The starting design is a nanobody whose three CDR loops meet the ribosome maturation factor RimM from Desulfobulbales.

Target: MAPQYPYPAEKFSLVGRVTKSHGLKGEIKVLPLQGDTEEFINYGRVALVATDGRMTELLDIVRWRAQGRQVILKLATIDNKSEADLTAGMGVLCNRHDLPVAAENSSGRELVGLEMLTVDNKVVGIIEAVSHTGAHPIMIVRDNGEEFLIPLVDDIIVDRQGSRLIIDPPPGLLDINRA

Starting nanobody: QVQLQESGGGLVQAGGSLRLSCAASGGKFVISAMAWFRQAPGKAREFAAGINLLDDTTDYEDSVKGRFTISRDNAKNTMYLQMNSLKPEDTAVYYCAALETYTEPVPRNPEDYDYWGKGTQVTVSS

Predicted structure:
Amino acid sequence: MAPQYPYPAEKFSLVGRVTKSHGLKGEIKVLPLQGDTEEFINYGRVALVATDGRMTELLDIVRWRAQGRQVILKLATIDNKSEADLTAGMGVLCNRHDLPVAAENSSGRELVGLEMLTVDNKVVGIIEAVSHTGAHPIMIVRDNGEEFLIPLVDDIIVDRQGSRLIIDPPPGLLDINRA
Amino acid sequence: QVQLQESGGGLVQAGGSLRLSCAASGGKFVISAMAWFRQAPGKAREFAAGINLLDDTTDYEDSVKGRFTISRDNAKNTMYLQMNSLKPEDTAVYYCAALETYTEPVPRNPEDYDYWGKGTQVTVSS
Repeated sequence: MAPQYPYPAEKFSLVGRVTKSHGLKGEIKVLPLQGDTEEFINYGRVALVATDGRMTELLDIVRWRAQGRQVILKLATIDNKSEADLTAGMGVLCNRHDLPVAAENSSGRELVGLEMLTVDNKVVGIIEAVSHTGAHPIMIVRDNGEEFLIPLVDDIIVDRQGSRLIIDPPPGLLDINRA
Repeated sequence: QVQLQESGGGLVQAGGSLRLSCAASGGKFVISAMAWFRQAPGKAREFAAGINLLDDTTDYEDSVKGRFTISRDNAKNTMYLQMNSLKPEDTAVYYCAALETYTEPVPRNPEDYDYWGKGTQVTVSS
């Protein structure tokens, strides 16, 4: 039986539940309660609500990425493991006004989880997140602990084949955009 | 944790107006509701007006409806009570109360509120 959270449903939608902290720098794991992990591209800010109805302010999502059926979020103001641990079991609320806005944005969310390959069939890694904090969306791709930052731009994307995204990067891109 | 500071009370002639303020500070969570209660001499503390800060719904006790208006400053956890057309029967100590737990509707029972101010005297002369 899932926990229930009191909140004003006219203003907020319950979109997830915090399952646990992740890492040492304030990340949290969230199980989506509406849609799948890709819905989180549509939320710019979320609030956390306890089962007793206390809630935080809306907090900026600094970054997010899919991990299996869950999402790893970094929220503004939650910066270490001790703070993240206190969020376990809390509900994740988004402002209802924000839901329609995300439908208009070109989203990279459907790309999270795909394997990225070059046109030469060289494996780059798994797309773990799409960051929207810069001038362009950036795909964050992980391979065996290495992290690559690949711009999400039309000039680079060649094709999507099921669970694979095929890219044709400019020469040297994979060598200089290591995170 | 949450501290409440009232201001704006005083002496006023019947038919006059006063505006009470209550500023909230501290606490780790948002304040979900704030309310004004009043206590006349020899009487129990009674609900006057309340506001839910998360959804902006308001509630008024019947004897003040139409004369009192509760409002808030969107940028701060500050609540106001504009009291117009004051009557001698409005003479009381007015208390600000706050609650961090979301409930619907705004509670009228003083025991449901977690934090209280010290009160401000309102005296309405004939």

Numbering runs sequentially along each chain, not by an antibody scheme. The binder sits on two target loop segments, P6 to K11 and D52 to E57. In CDR1, F29 rests against target R54 and M55, while V30 touches M55 and E57 and forms a backbone hydrogen bond with M55. In CDR2, L54 meets target P8 and M55, and D56 makes a salt bridge to K11. In CDR3, E100 leans on target R54, while Y102 lies along P6, Y7 and P8 and forms a backbone hydrogen bond with G53.

All structures and outcomes here are computed, not measured. Each mutant is compared with the parent, the best design so far, and every swap is in the binder.

## Mutant 1: F29V

F29V puts a small, branched side chain where a ring lies against target R54 and M55. The mutant is predicted to bind far more loosely and has no reliable pose. Valine is probably too short to cover those long side chains. The parent keeps F29.

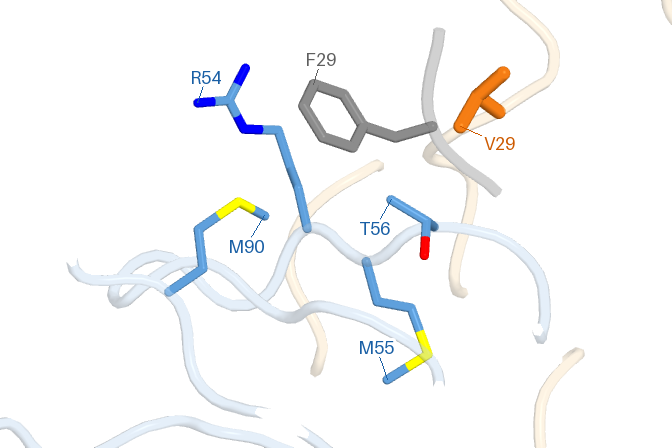
F29V overlaid on the parent's pose, with the old side chain gray, the new one orange, and target R54, M55, T56 and M90 blue. Only one of the repeated predictions is pictured each time, with dashes for its possible hydrogen bonds; the text counts only contacts that most of the models share.

## Mutant 2: Y102D

Y102D replaces the ring lining target P6, Y7 and P8 with a short acid. Per the model, affinity drops sharply, and no dependable pose emerges. Prolines stack well against aromatic rings, so a carboxylate is likely a poor substitute. Y102 stays.

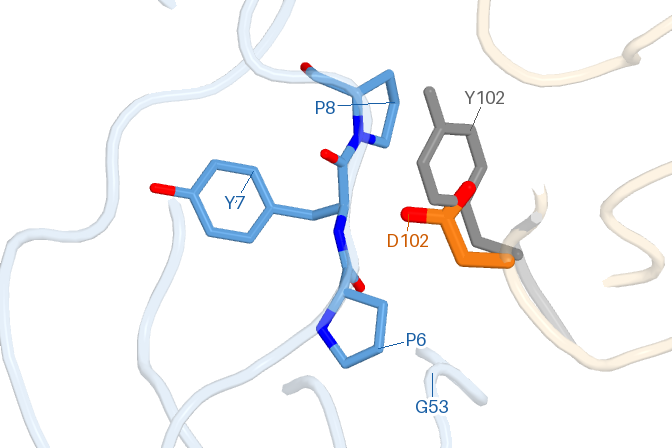
Y102D overlaid on the parent's pose, beside target P6, Y7, P8 and G53.

## Mutant 3: F29W

F29W enlarges the ring on target R54 and M55. This mutant is expected to gain affinity and becomes the parent. Tryptophan keeps both contacts and reaches M90 on a target strand, while binder V30 picks up T56. The broader ring plausibly buries more nonpolar surface.

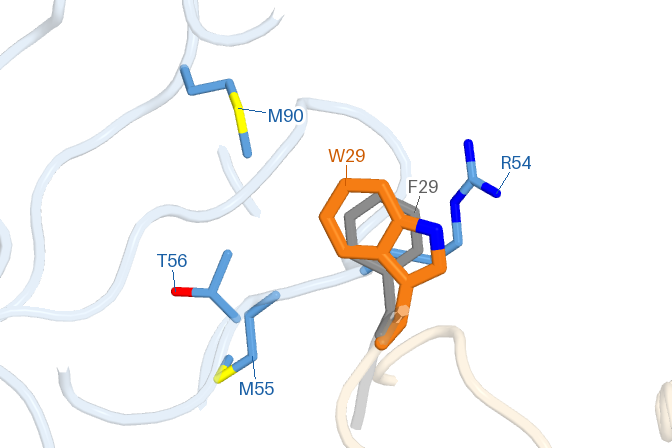
F29W with target R54, M55, T56 and M90.

## Mutant 4: T101V

T101 only grazes target D52, G53 and R54, and T101V trades its hydroxyl for a methyl. Predicted binding is on par with the parent, which is retained. Valine settles against R54 as binder E100 loses that contact, so the two changes may cancel.

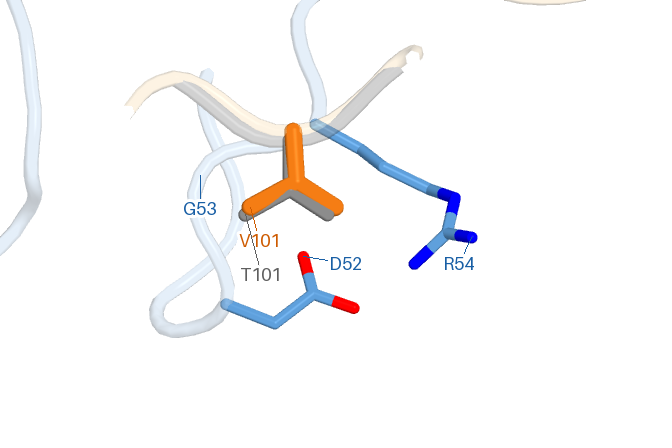
T101V with target D52, G53 and R54.

## Mutant 5: T101K

T101K gives the same lightly engaged position a long, positive side chain. The model suggests higher affinity, making this the new parent. Lysine lies against target R54, again at the expense of E100. Valine did likewise, so these contacts do not explain the gain. Attraction to nearby target D52 is possible, though no salt bridge appears.

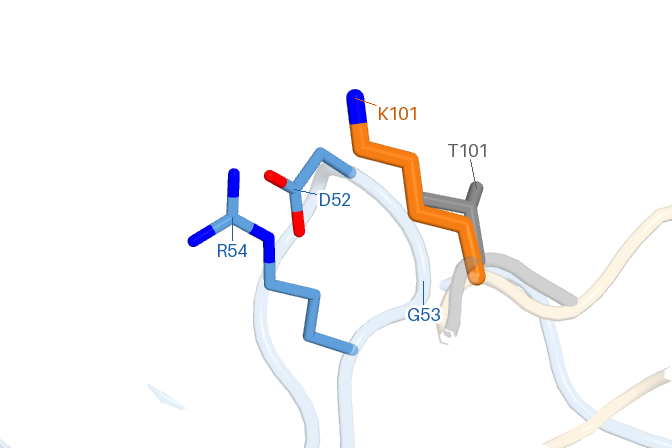
T101K with target D52, G53 and R54.

## Mutant 6: Y102R

Y102R offers target P6, Y7 and P8 a long, positive side chain in place of the ring. The mutant is expected to lose much of its affinity and cannot be placed with confidence. With both charges faring badly, the missing ring is the likelier cause. The parent stands.

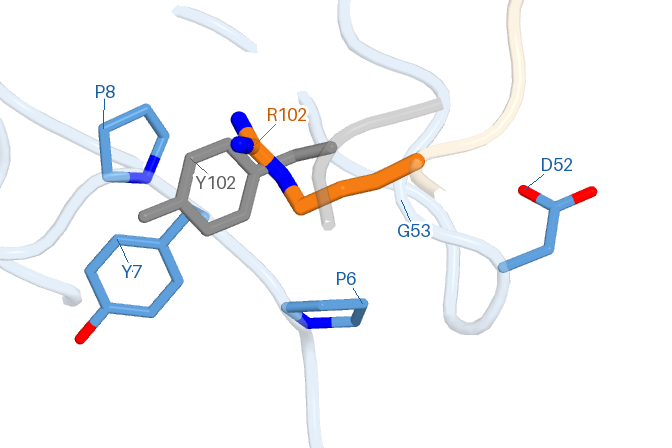
Y102R with target P6, Y7, P8, D52 and G53.

## Mutant 7: W29E

In the parent, W29 spans target R54, M55, T56 and M90, and W29E makes it an acid. Binding is predicted to be far looser, with no trustworthy pose. Glutamate could in principle pair with R54, but it probably cannot replace a ring against the methionines. W29 stays.

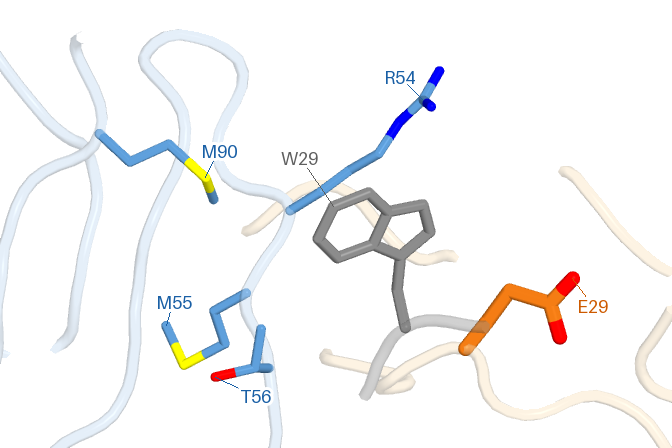
W29E overlaid on the parent's pose, beside target R54, M55, T56 and M90.

## Mutant 8: W29F and E100L

W29F shrinks the ring covering target R54, M55, T56 and M90, while E100L replaces an acid that just brushes G53 and R54. Modelled affinity falls, and neither swap is kept. F29 loses M90, although L100 meets R54 and binder D56 forms a salt bridge to K11. The smaller ring is a plausible cause given mutant 3, but this pair does not separate the two effects.

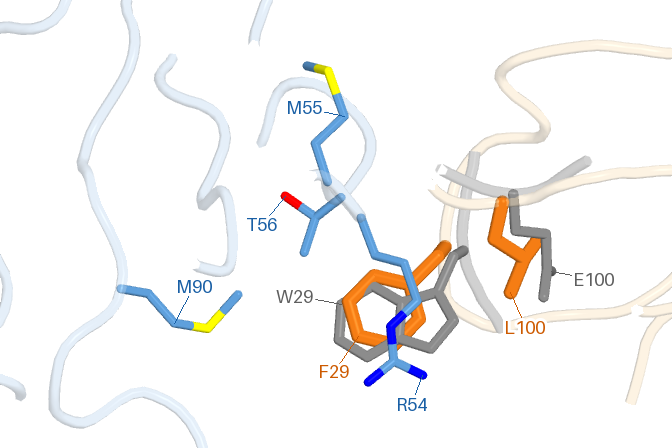
W29F and E100L with target R54, M55, T56 and M90.

## Mutant 9: Y102N

Y102N tries a neutral amide in place of the ring on target P6, Y7 and P8. The mutant is expected to bind far more weakly and finds no convincing pose. Since asparagine is uncharged, charge alone seems not to explain this position's sensitivity. The parent is unchanged.

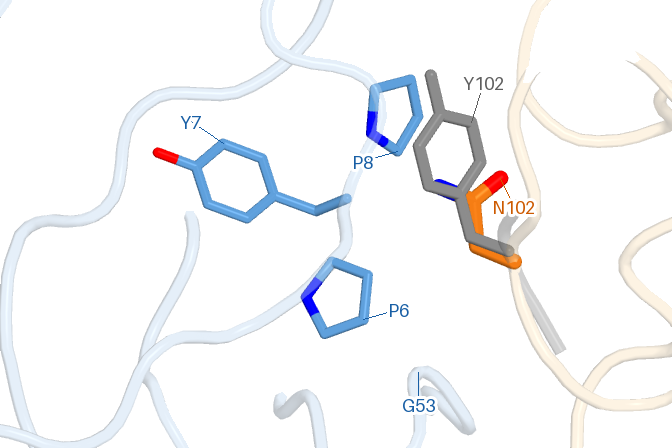
Y102N with target P6, Y7, P8 and G53.

## Mutant 10: E100T

E100T shortens and neutralizes the side chain that skims target G53 and R54. Predicted binding matches the parent, so E100 remains. Threonine rests on R54 and binder Y102 draws closer to G53, apparently to little effect. The negative charge seems dispensable.

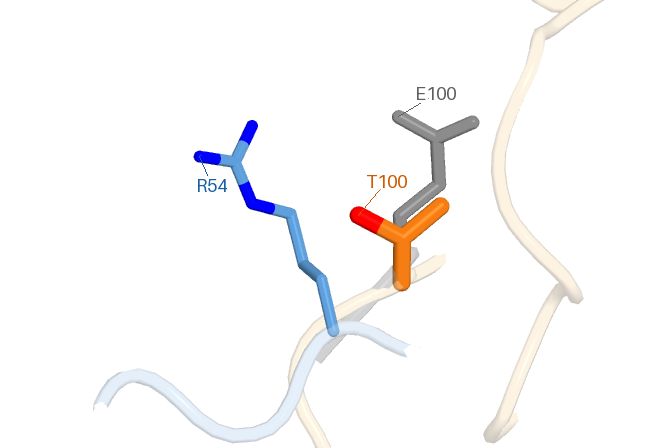
E100T with target R54.

## Mutant 11: E100H

E100H puts an imidazole at the same spot on the fringe of target G53 and R54. Per the model, affinity hardly changes, and the parent is kept. Histidine only grazes G53. Binder K101 gains contact with target P6 and G53, while Y102 loses its backbone hydrogen bond, changes that may offset each other.

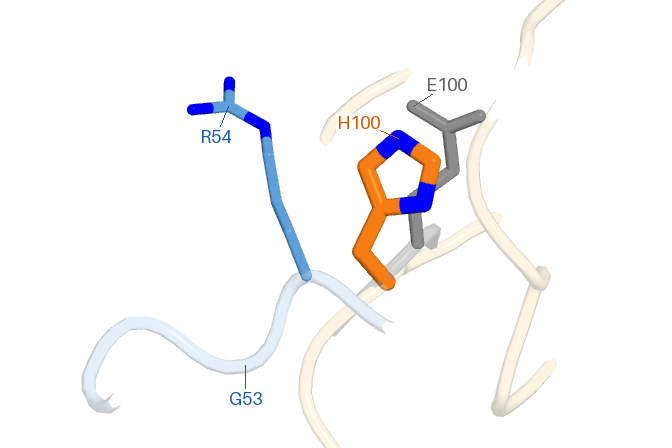
E100H with target G53 and R54.

## Mutant 12: Y102Q

Y102Q presents a longer amide to target P6, Y7 and P8, where the tyrosine ring lies. A large loss of affinity is expected, and the pose is uncertain. Extra reach apparently cannot replace a broad, flat face. Y102 is retained.

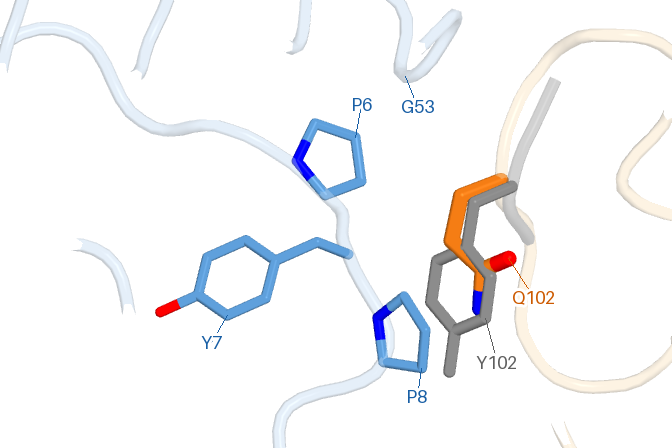
Y102Q with target P6, Y7, P8 and G53.

## Mutant 13: V30H and E100D

V30H replaces the valine touching target M55, T56 and E57, and E100D shortens the acid at the edge of G53 and R54. Predicted binding is looser, so both swaps are dropped. H30 keeps the backbone bond to M55 and adds a hydrogen bond to E57, but its side chain leaves M55 and T56. D100 makes a salt bridge to R54. The new polar bonds may not repay the lost packing, though neither swap can be blamed alone.

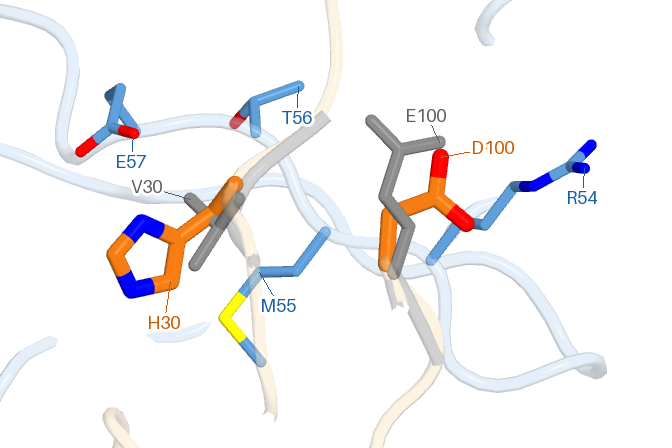
V30H and E100D with target R54, M55, T56 and E57.

## Mutant 14: Y102S

Y102S keeps a hydroxyl but removes the ring from target P6, Y7 and P8. The model points to far lower affinity, and the parent stands. Serine touches G53 and preserves the backbone bond to it, but the P6 to P8 contacts vanish and binder W29 loses T56. That backbone bond seems insufficient without the ring.

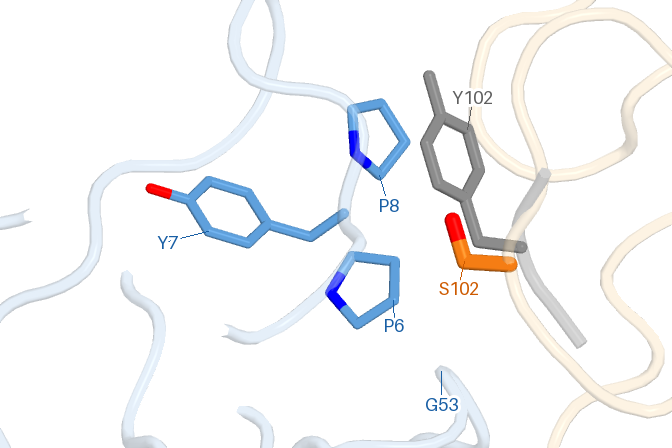
Y102S with target P6, Y7, P8 and G53.

## Mutant 15: L54F and D114G

L54F enlarges the CDR2 residue touching target P8 and M55, and D114G removes a CDR3 side chain with no lasting target contact. The pair is expected to gain affinity and becomes the parent. F54 keeps both contacts and adds K11 and F12, while binder E100 and Y102 close on target R54 and G53, respectively. The ring plausibly fills more space between the two target segments. G114 still makes no steady contact but could alter the loop's shape, so the credit cannot be divided.

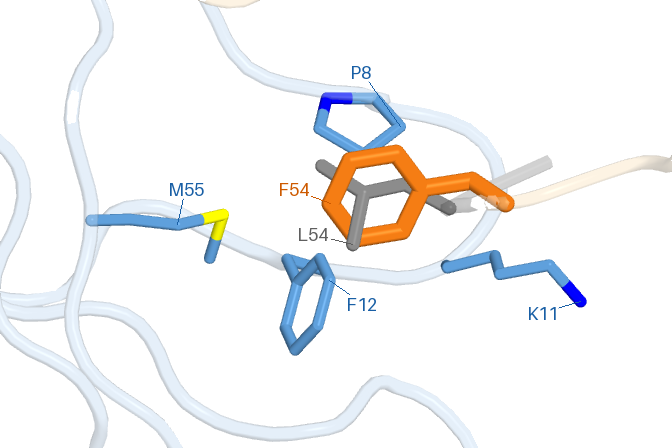
L54F with target P8, K11, F12 and M55.

## Mutant 16: V30F and Y102A

V30F adds bulk against target M55, T56 and E57, while Y102A removes the ring from P6, Y7, P8 and G53. Predicted binding is far looser, with no credible pose, and neither swap is kept. The earlier swaps at 102 suggest that losing tyrosine could suffice, leaving the effect of V30F unknown.

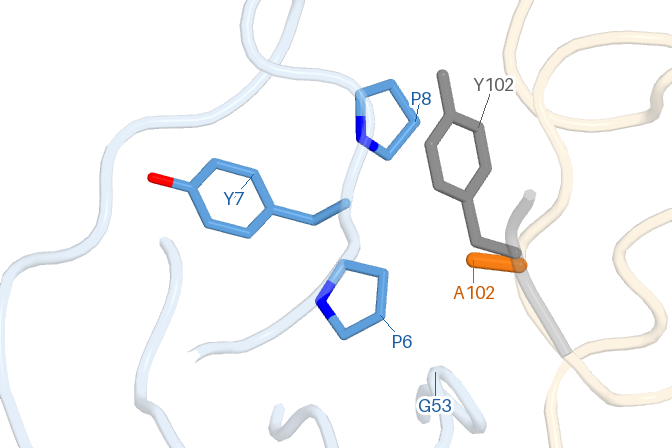
Y102A with target P6, Y7, P8 and G53.

## What the target wants

The best design is mutant 15, which carries F29W, L54F, T101K and D114G. It has a confidently modelled interface and is predicted to bind far better than the start.

Final nanobody: QVQLQESGGGLVQAGGSLRLSCAASGGKWVISAMAWFRQAPGKAREFAAGINLFDDTTDYEDSVKGRFTISRDNAKNTMYLQMNSLKPEDTAVYYCAALEKYTEPVPRNPEDYGYWGKGTQVTVSS

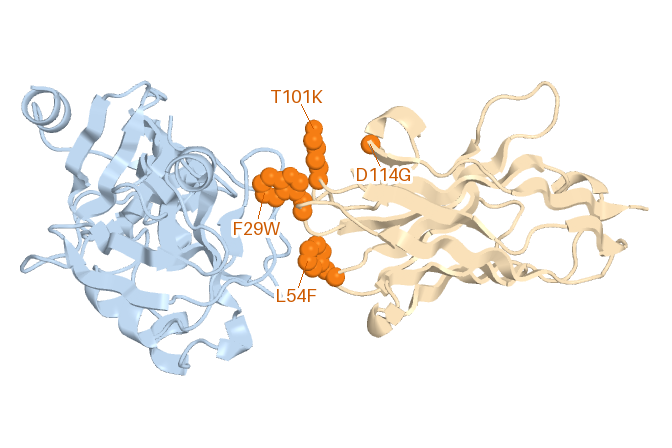
The whole final complex, with the target pale blue, the binder pale orange, and the side chains that differ from the start as orange spheres.

The predictions favor aromatic rings laid over the target's prolines and methionines. Binder position 102 needs its tyrosine along target P6 to P8, and every small, polar or charged replacement tried does far worse. Position 29 does best with tryptophan, which spans target R54, M55, T56 and M90, and poorly with valine or glutamate. Phenylalanine at 54 reaches target K11 and F12, though its apparent benefit is seen only alongside D114G.

Around these rings, the predictions support keeping the compact valine at 30, with its backbone bond to target M55, and lysine at 101, which in the final design touches target D52 and R54. Position 100 tolerates glutamate, threonine or histidine. Above all, avoid giving up nonpolar packing for a possible salt bridge or hydrogen bond.